# Mutating an antibody Fv against an acyl carrier protein

The starting design is an antibody Fv that sits on an acyl carrier protein from Streptomycetaceae, using CDR-H3, CDR-L1 and CDR-L3. Nothing here is measured in the lab: structures and effects on binding are all model predictions.

Target: MITVTTGITSTGAILERVTAMLEEKLGLLPEEVTPQARFKEDLGLDSLDMVELLTIVETELGTAVDDEVALSLATIGDVLDYLAAHRPTGAGA

Starting design: VH: EVQLVESGGSVVQPGRALRLSCAASGITLSNYDMYWVRQAPGKGLEWLGYISDDGDSIYYADSVKGRFTISRDNSKNTLYLQMNSLRIEDTAVYYCAKGLDDDDGVFRGLDVWGQGTTVTVSS VL: QSVLTQPRSVSGSPGQSVTISCTGTSSGVGQLRVVSWYQQHPGKAPKFMIYDDSKRASGVPDRFSGSKSGNTASLIISGLQAEDEADYYCSSSIRGPRPVFGGGTQLTVL

Backbone model:
């Protein structure tokens, strides 16, 4: 299966890193990592898994995520969208 | 008094199918997360699968995925394990077990176990 | 083969204390989460002993205790009795409700 990789953009690099961390830290299979996958209902994450997920997100951002945002991240797509919108730019930081 | 009683274990040849039952008394199965666990002769405990209290989530260990199916009949208060394409390495005592309740979905342990039923896969 | 490592065997004399360890991996899916312990006598089903790392299940004598520090959980049995001779398994989970068991420890009371 061809992965959903958008080439060499910074969005594609984020997808690759987040996918790798989800597989390593949470034991997700590559075929489970889809934008539509809901963490609790589809992937079966419990409350401890969600803490680990937040750690993954905070590692990628370089900063903490507030509780209201954390509660809004229901799917892998939500995480990717949030990271794309809020990641440090590296150049202008 | 809560009891789980497994049945259906037998001696079968490789490639055959077998269906195990786990009859519950003293509890209503649909209120609890339920598990299948096996133990090969002289070996440790191996988790095989899980079915959530509402039946909406069913997960399997990689070693049995695609070959084993968990189901439940609430009218009979009975859990089932359908085992297809049995292999010699499936020889084991098979247990059903009840999960300890938790609101957050976190696994906390298996507080009630059946006595087990023995499956022997032999040519 | 299990991601949770237990010693193959431990032994002690009546009245002594023993500790059975259960070590997860330092990272990844094998890290310890919520730990439970089970006792199994020959030919019998496992018996639920400890849950939530350190809480005793109903009817379990207070000489059994559990603890967890970092990636190592411990089952401590004080005042060993002959009836404690059994196999002991730790359990944690990988993702949500997916339990994983340690390889088991055979306790001999001499």
């Amino acid at each position: 299966m061809i992965t959903v990789t958008t080439g060499i953009t910074s969005t594609g690099a984020i997808l690759e890193r987040v996918t790798a961390m989800l597989e390593e830290k949470l034991g997700l299979l590559p075929e489970e990592v889809t934008p539509q996958a809901r963490f609790k209902e589809d992937l079966g994450l419990d409350s401890l898994d969600m803490v680990e997920l937040l750690t993954i997100v905070e590692t990628e951002l370089g900063t903490a995520v507030d509780d209201e945002v954390a509660l809004s991240l229901a799917t892998i797509g939500d995480v990717l969208d949030y990271l794309a919108a809020h990641r440090p730019t590296g150049a202008g930081a | 008094e809560v009891q789980l009683v497994e049945s259906g274990g037998s001696v079968v040849q490789p490639g055959r199918a077998l269906r195990l039952s786990c009859a519950a008394s003293g509890i209503t199965l649909s209120n609890y997360d339920m598990y299948w666990v096996r133990q090969a002769p002289g070996k440790g405990l191996e988790w095989l699968g899980y079915i959530s209290d509402d039946g909406d989530s069913i997960y399997y260990a990689d070693s049995v995925k695609g070959r084993f199916t968990i189901s439940r009949d609430n009218s009979k208060n009975t859990l089932y394990l359908q085992m297809n394409s049995l292999r010699i390495e499936d020889t084991a005592v098979y247990y059903c077990a009840k999960g300890l309740d938790d609101d957050d979905g976190v696994f906390r342990g298996l507080d009630v176990w059946g006595q087990g039923t023995t499956v022997t896969v032999s040519s | 083969q299990s991601v949770l490592t237990q010693p193959r065997s431990v032994s002690g004399s009546p009245g002594q204390s023993v500790t059975i360890s259960c070590t997860g991996t330092s990272s990844g899916v094998g890290q310890l989460r919520v730990v439970s312990w089970y006792q199994q006598h020959p030919g019998k089903a496992p018996k639920f002993m400890i849950y939530d790392d350190s809480k005793r299940a109903s009817g379990v004598p207070d000489r059994f205790s559990g603890s967890k520090s970092g990636n190592t959980a411990s089952l401590i049995i004080s005042g060993l009795q002959a009836e404690d001779e059994a196999d002991y398994y730790c359990s944690s989970s990988i993702r949500g409700p997916r339990p994983v068991f340690g390889g088991g420890t055979q306790l001999t009371v001499l």

Binder residues carry H: or L: and are numbered sequentially along each chain; unprefixed residues are the target's. L:Arg95 forms a salt bridge with Glu32, hydrogen bonds to the Leu26 and Leu43 backbone, and lies against Leu28 and Leu45. L:Arg33 pairs with Asp46 and Asp49, L:Gly96 bonds to Asp49, and L:Val29 rests on Gly27. CDR-H3 covers Asp46 to Leu48. Each round mutates the best design so far, the template.

## Round 1: L:arginine 95 to threonine

The predicted effect is strongly unfavorable for binding. The model finds no convincing pose. Threonine is short and uncharged, so it presumably cannot span the leucines to reach Glu32.

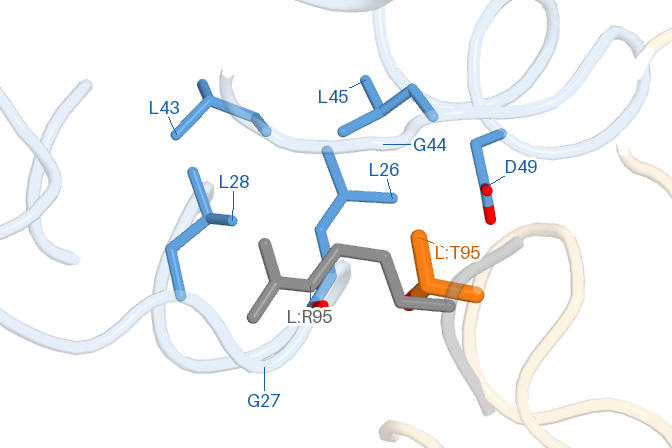
L:arginine 95 to threonine, overlaid on the earlier pose near Leu26, Leu28 and Leu43, with the old side chain gray, the new one orange and target residues blue. These views use one predicted model apiece and draw its polar contacts as dashes; the text goes by what most predictions agree on, which may be fewer bonds.

## Round 2: H:serine 57 to isoleucine, H:tyrosine 59 to phenylalanine, H:glycine 105 to aspartate

Against the target, this variant is predicted to outperform the template. H:Ile57 reaches Glu41, where serine had no steady contact. H:Phe59 settles against Asp42 to Gly44, a stretch tyrosine only grazed. H:Asp105 hydrogen bonds to the side chain and backbone of Ser47, whereas glycine just brushed Asp46. L:Arg95 and L:Arg98 also gain bonds to the target backbone. The mutations share the credit, and all enter the template.

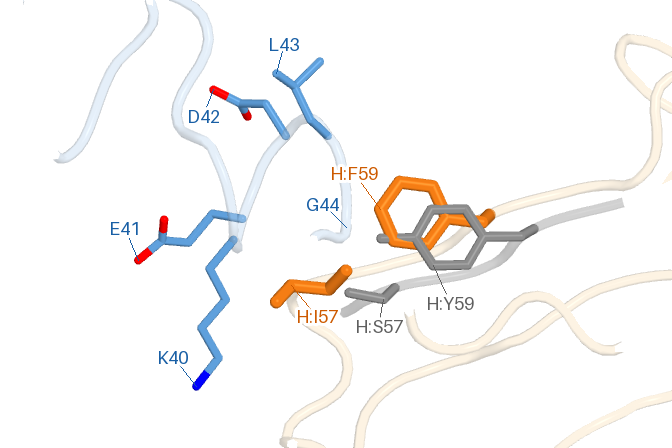
H:tyrosine 59 to phenylalanine and H:serine 57 to isoleucine, beside Lys40 to Gly44.

## Round 3: L:serine 27 to glycine, L:glutamine 31 to arginine

This pair seems favorable to binding in the model. Neither old residue held a steady contact. L:Gly27 only skims Glu24, but L:Arg31 lies along Lys25 and Leu26 and bonds to the Lys25 backbone. Arginine looks like the larger contributor, though it is not tested alone. Both are carried forward.

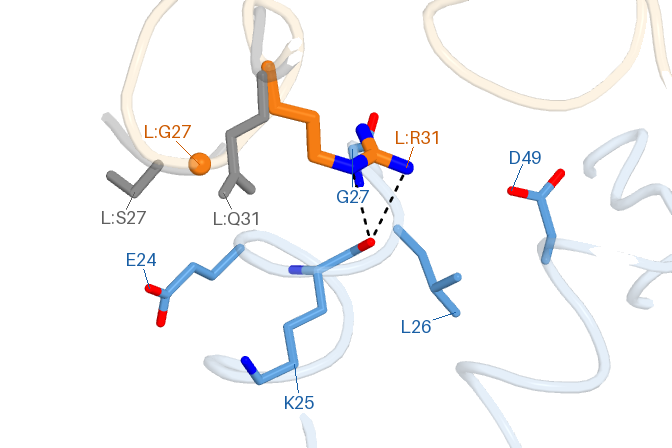
L:glutamine 31 to arginine and L:serine 27 to glycine near Glu24 to Leu26, with the old binder overlaid on the new pose.

## Round 4: H:phenylalanine 59 to leucine, L:arginine 31 to lysine

For this pair, predicted binding is lower. H:Leu59 loses the ring's contact with Gly44, and L:Lys31 keeps neither arginine's backbone bond nor its packing. Either loss could be responsible.

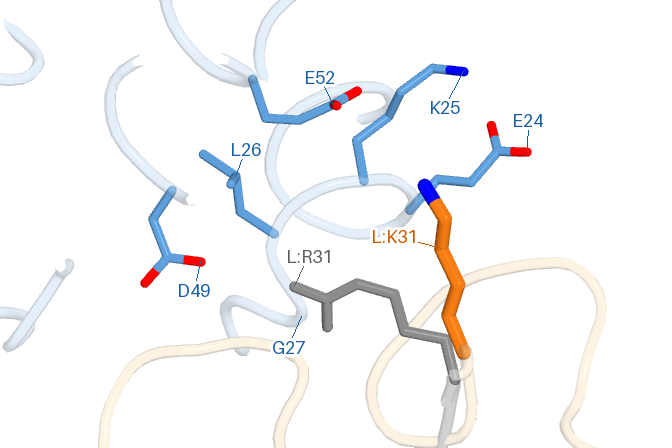
L:arginine 31 to lysine, near Glu24, Lys25 and Glu52.

## Round 5: L:glycine 96 to tyrosine

The computed effect is sharply unfavorable for binding. Glycine bonds to Asp49 through its backbone, while the tyrosine variant has no reliable pose. Such a close approach probably leaves no room for a ring.

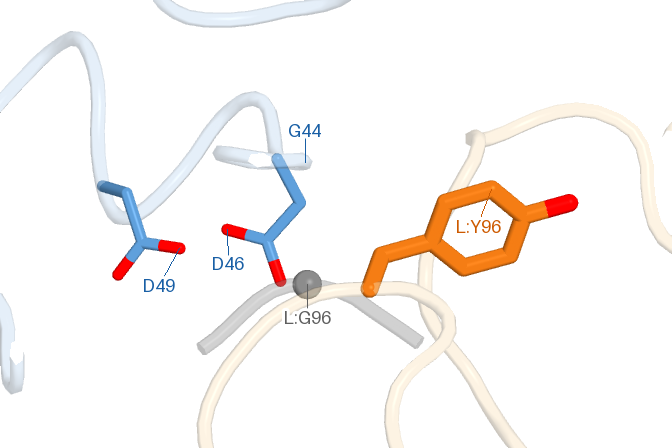
L:glycine 96 to tyrosine, near Gly44, Asp46 and Asp49.

## Round 6: L:arginine 95 to glycine

This variant is predicted to perform far worse than the template. It cannot be placed with confidence. Removing the side chain takes away what pairs with Glu32 and lies against Leu28 and Leu43, echoing the threonine result.

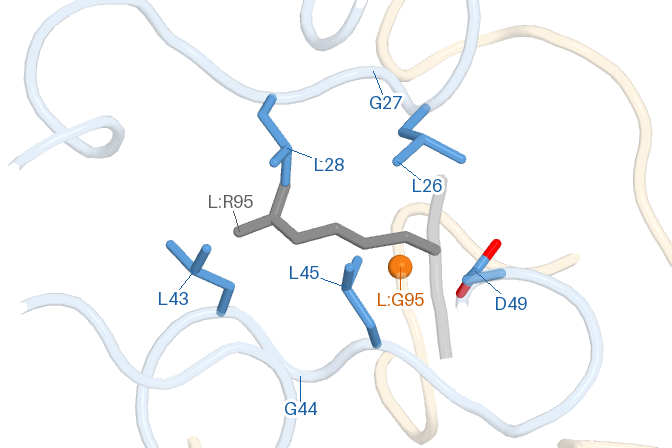
L:arginine 95 to glycine, near Gly27, Leu28 and Leu43.

## Round 7: H:valine 106 to isoleucine, L:arginine 33 to asparagine

In the model, these mutations appear very unfavorable to binding. H:Ile106 keeps valine's contact with Leu48 but loses Asp46. Neutral L:Asn33 gives up the salt bridges to Asp46 and Asp49. Losing a positive charge at this acidic patch is the likelier cause, though the two are not separated.

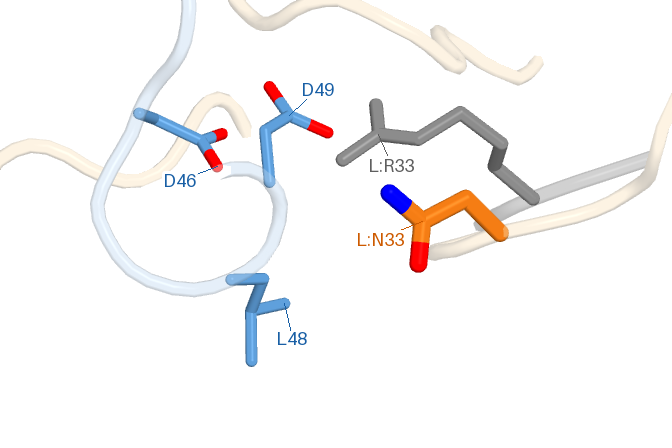
L:arginine 33 to asparagine, facing Asp46, Leu48 and Asp49.

## Round 8: L:glycine 28 to proline

With proline here, expected binding is lower. Glycine's backbone bond with Glu24 gives way to packing on Glu24 and Gly27, and neighboring L:Val29 and L:Arg31 lose their packing. Proline lacks a backbone NH and restricts the loop, which may displace CDR-L1.

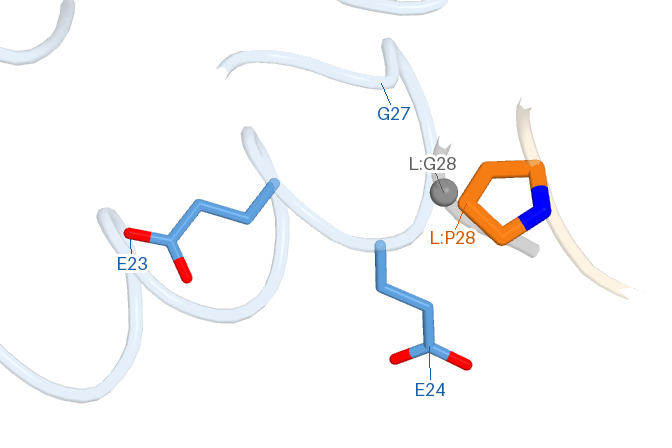
L:glycine 28 to proline, near Glu23, Glu24 and Gly27.

## Round 9: L:valine 29 to isoleucine

The predicted effect is neutral for binding. Both side chains rest on Gly27, so the extra carbon apparently adds little. The template keeps valine.

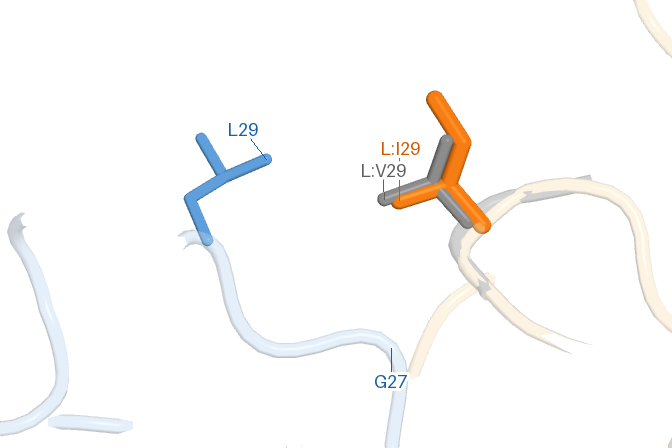
L:valine 29 to isoleucine, beside target Gly27 and Leu29.

## Round 10: H:phenylalanine 59 to tyrosine

This reversion is predicted to perform worse than the template. Tyrosine keeps the Gly44 contact and adds hydrogen bonds to the Lys40 and Gly44 backbone, so the contacts do not explain the drop. Perhaps those bonds fail to repay the cost of stripping water from the hydroxyl.

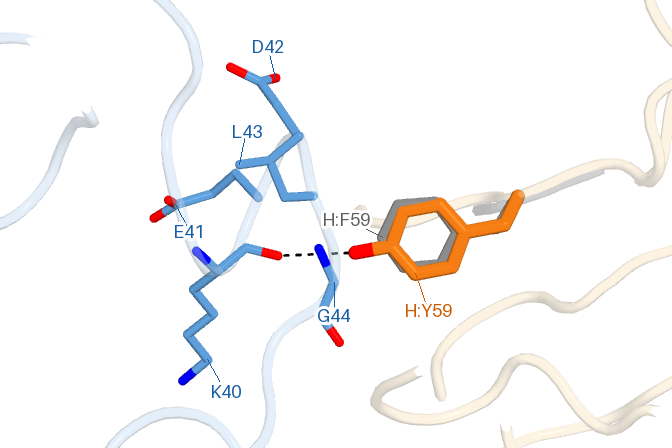
H:phenylalanine 59 to tyrosine, beside Lys40 to Gly44.

## Round 11: L:glycine 28 to alanine, L:arginine 95 to tryptophan

Together, these seem highly unfavorable to predicted binding. No credible pose emerges. Tryptophan offers bulk but no charge for Glu32, and alanine may crowd the approach to Glu24; their effects cannot be separated.

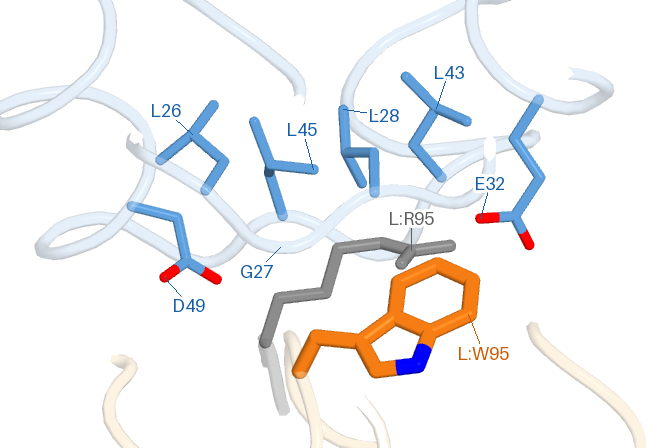
L:arginine 95 to tryptophan, near Leu28, Glu32 and Leu43.

## Round 12: L:glycine 27 to leucine, L:arginine 31 to lysine

For this combination, modelled binding is lower. L:Leu27 grazes Lys25 instead of Glu24. L:Lys31 finds a salt bridge with Glu52 but abandons Lys25 and Leu26. As in round 4, this hints that charge alone cannot replace arginine, though lysine again has a companion mutation.

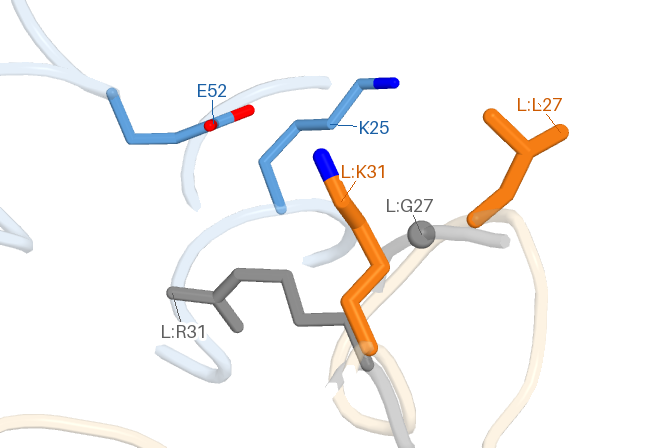
L:arginine 31 to lysine and L:glycine 27 to leucine near Lys25 and Glu52, with the old binder overlaid on the new pose.

## Round 13: L:glycine 28 to asparagine, L:proline 97 to aspartate

The computed effect is heavily unfavorable for binding. The model cannot settle on a pose. Asparagine may disturb the backbone bond with Glu24, while aspartate replaces a rigid proline near Gly44 and brings negative charge to an acidic target. Either could be to blame.

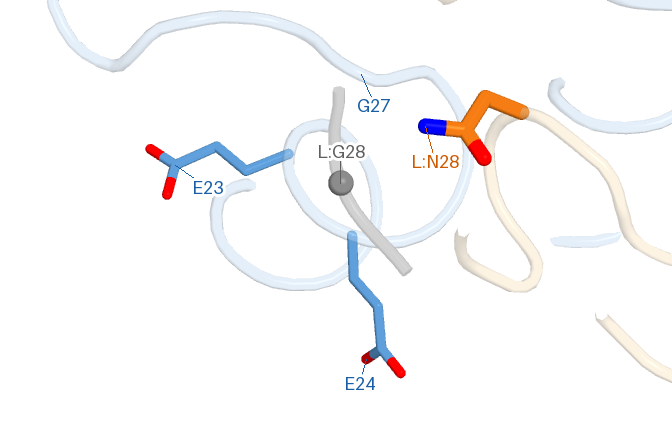
L:glycine 28 to asparagine, overlaid on the earlier pose near Glu23, Glu24 and Gly27.

## Round 14: L:arginine 31 to proline, L:arginine 95 to tyrosine

This variant is expected to perform much worse than the template. It has no dependable pose. Both arginines bonded to the target backbone, and neither replacement offers their charge or flexible reach. Given the single mutations at L:95, that change alone might suffice.

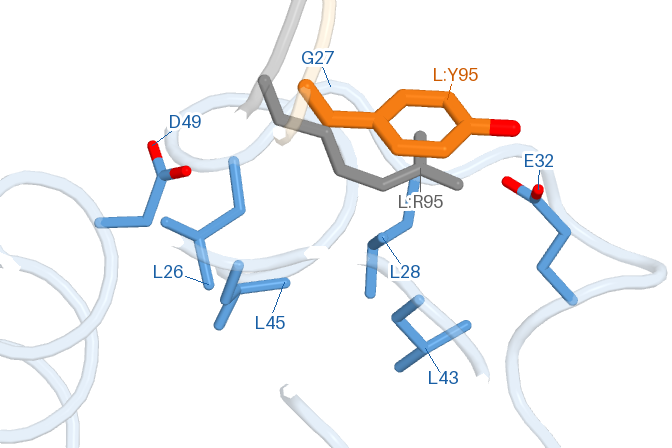
L:arginine 95 to tyrosine, overlaid on the earlier pose near Leu28, Glu32 and Leu43.

## Round 15: H:phenylalanine 59 to tryptophan, H:phenylalanine 107 to tyrosine, L:arginine 98 to isoleucine

The model suggests this set is unfavorable to binding. H:Trp59 shifts from Gly44 to Asp42 and Leu43, and H:Tyr107 brushes Asp46 as phenylalanine did. L:Ile98 loses arginine's bond to the Leu43 backbone, which a hydrocarbon side chain cannot make. No single cause is isolated.

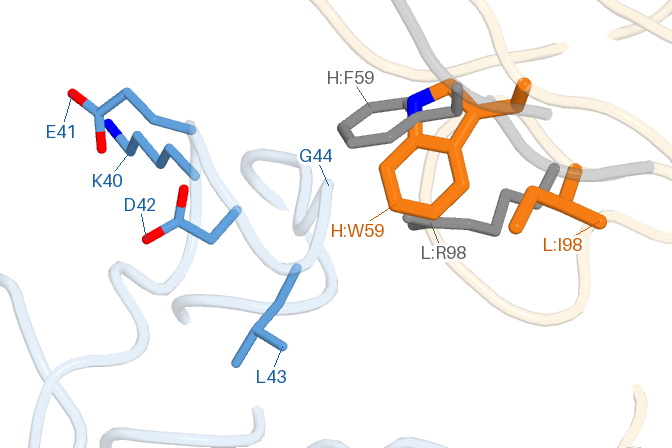
H:phenylalanine 59 to tryptophan and L:arginine 98 to isoleucine, beside Lys40 to Gly44.

## Round 16: H:phenylalanine 107 to tryptophan

For tryptophan here, predicted binding is higher. A glancing contact with Asp46 becomes a hydrogen bond from the H:Trp107 backbone. H:Asp105 rearranges on Ser47, and H:Ile57 and H:Phe59 gain packing on Glu41 and Asp42. The larger ring may therefore help indirectly, by reseating CDR-H3. It joins the template.

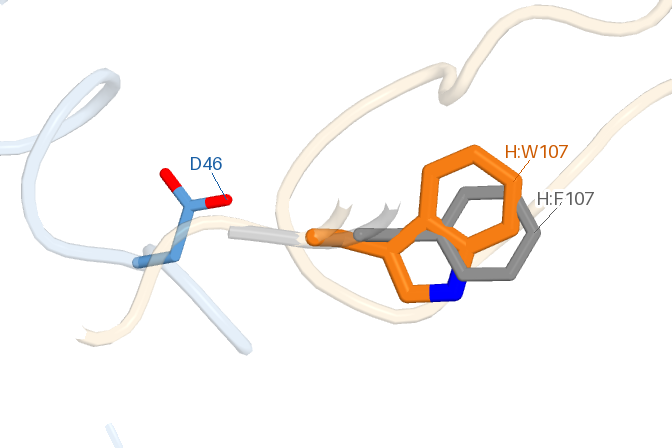
H:phenylalanine 107 to tryptophan, beside Asp46.

## Round 17: L:arginine 98 to proline

The predicted effect is severely unfavorable for binding. No trustworthy pose is found. Arginine now only skims Asp42 and Leu43, so lost contacts explain little. A second proline next to L:Pro97 may distort CDR-L3.

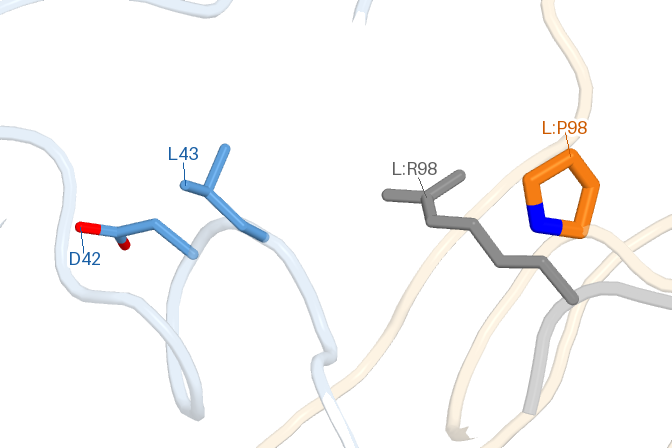
L:arginine 98 to proline, overlaid on the earlier pose near Asp42 and Leu43.

## Round 18: L:glycine 28 to isoleucine

This variant is predicted to fall far below the template. The Glu24 backbone bond disappears, L:Val29 and L:Ile94 leave Gly27, and L:Pro97 leaves Gly44. Like the other replacements here, isoleucine probably interferes with a close approach that glycine allows.

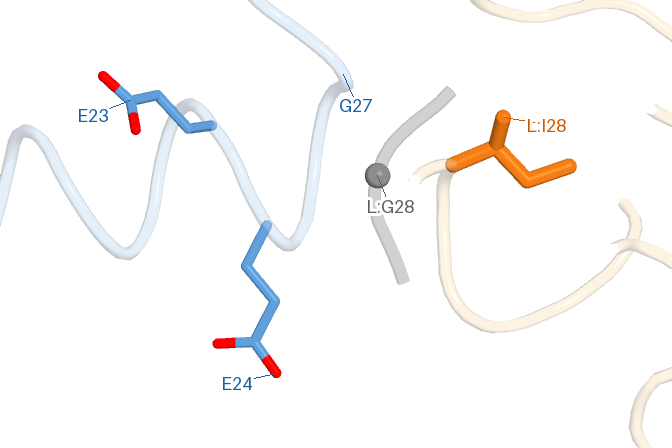
L:glycine 28 to isoleucine, near Glu23, Glu24 and Gly27.

## What this target wants

The best design comes from round 16 and carries H:Ile57, H:Phe59, H:Asp105, H:Trp107, L:Gly27 and L:Arg31. It is predicted to bind far better than the start, with moderate confidence in the interface.

Final design: VH: EVQLVESGGSVVQPGRALRLSCAASGITLSNYDMYWVRQAPGKGLEWLGYISDDGDIIFYADSVKGRFTISRDNSKNTLYLQMNSLRIEDTAVYYCAKGLDDDDDVWRGLDVWGQGTTVTVSS VL: QSVLTQPRSVSGSPGQSVTISCTGTSGGVGRLRVVSWYQQHPGKAPKFMIYDDSKRASGVPDRFSGSKSGNTASLIISGLQAEDEADYYCSSSIRGPRPVFGGGTQLTVL

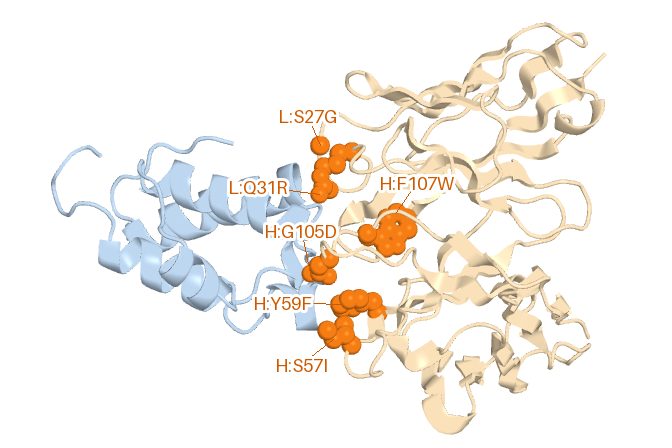
The whole final complex, with the target pale blue, the binder pale orange and side chains that differ from the start as orange spheres.

The predictions favor long, positive side chains on the light chain. The clearest case is L:Arg95, which reaches Glu32 while packing against leucines and bonding to backbone. L:Arg33 at Asp46 and Asp49, and L:Arg31 along Lys25 and Leu26, look valuable too, though they are only changed alongside other positions. Glycine is favored at L:28 and L:96, where the binder's backbone meets the target, and L:29 accepts valine or isoleucine.

On the heavy chain, the predictions favor phenylalanine at H:59 over Gly44 and tryptophan at H:107 by Asp46. Hydrophobic H:Ile57 and hydrogen-bonding H:Asp105 are supported only as part of a group.

They disfavor removing the key arginines, replacing those two glycines, and putting proline at L:98. Extra hydrogen bonds are no guarantee either, as tyrosine at H:59 shows.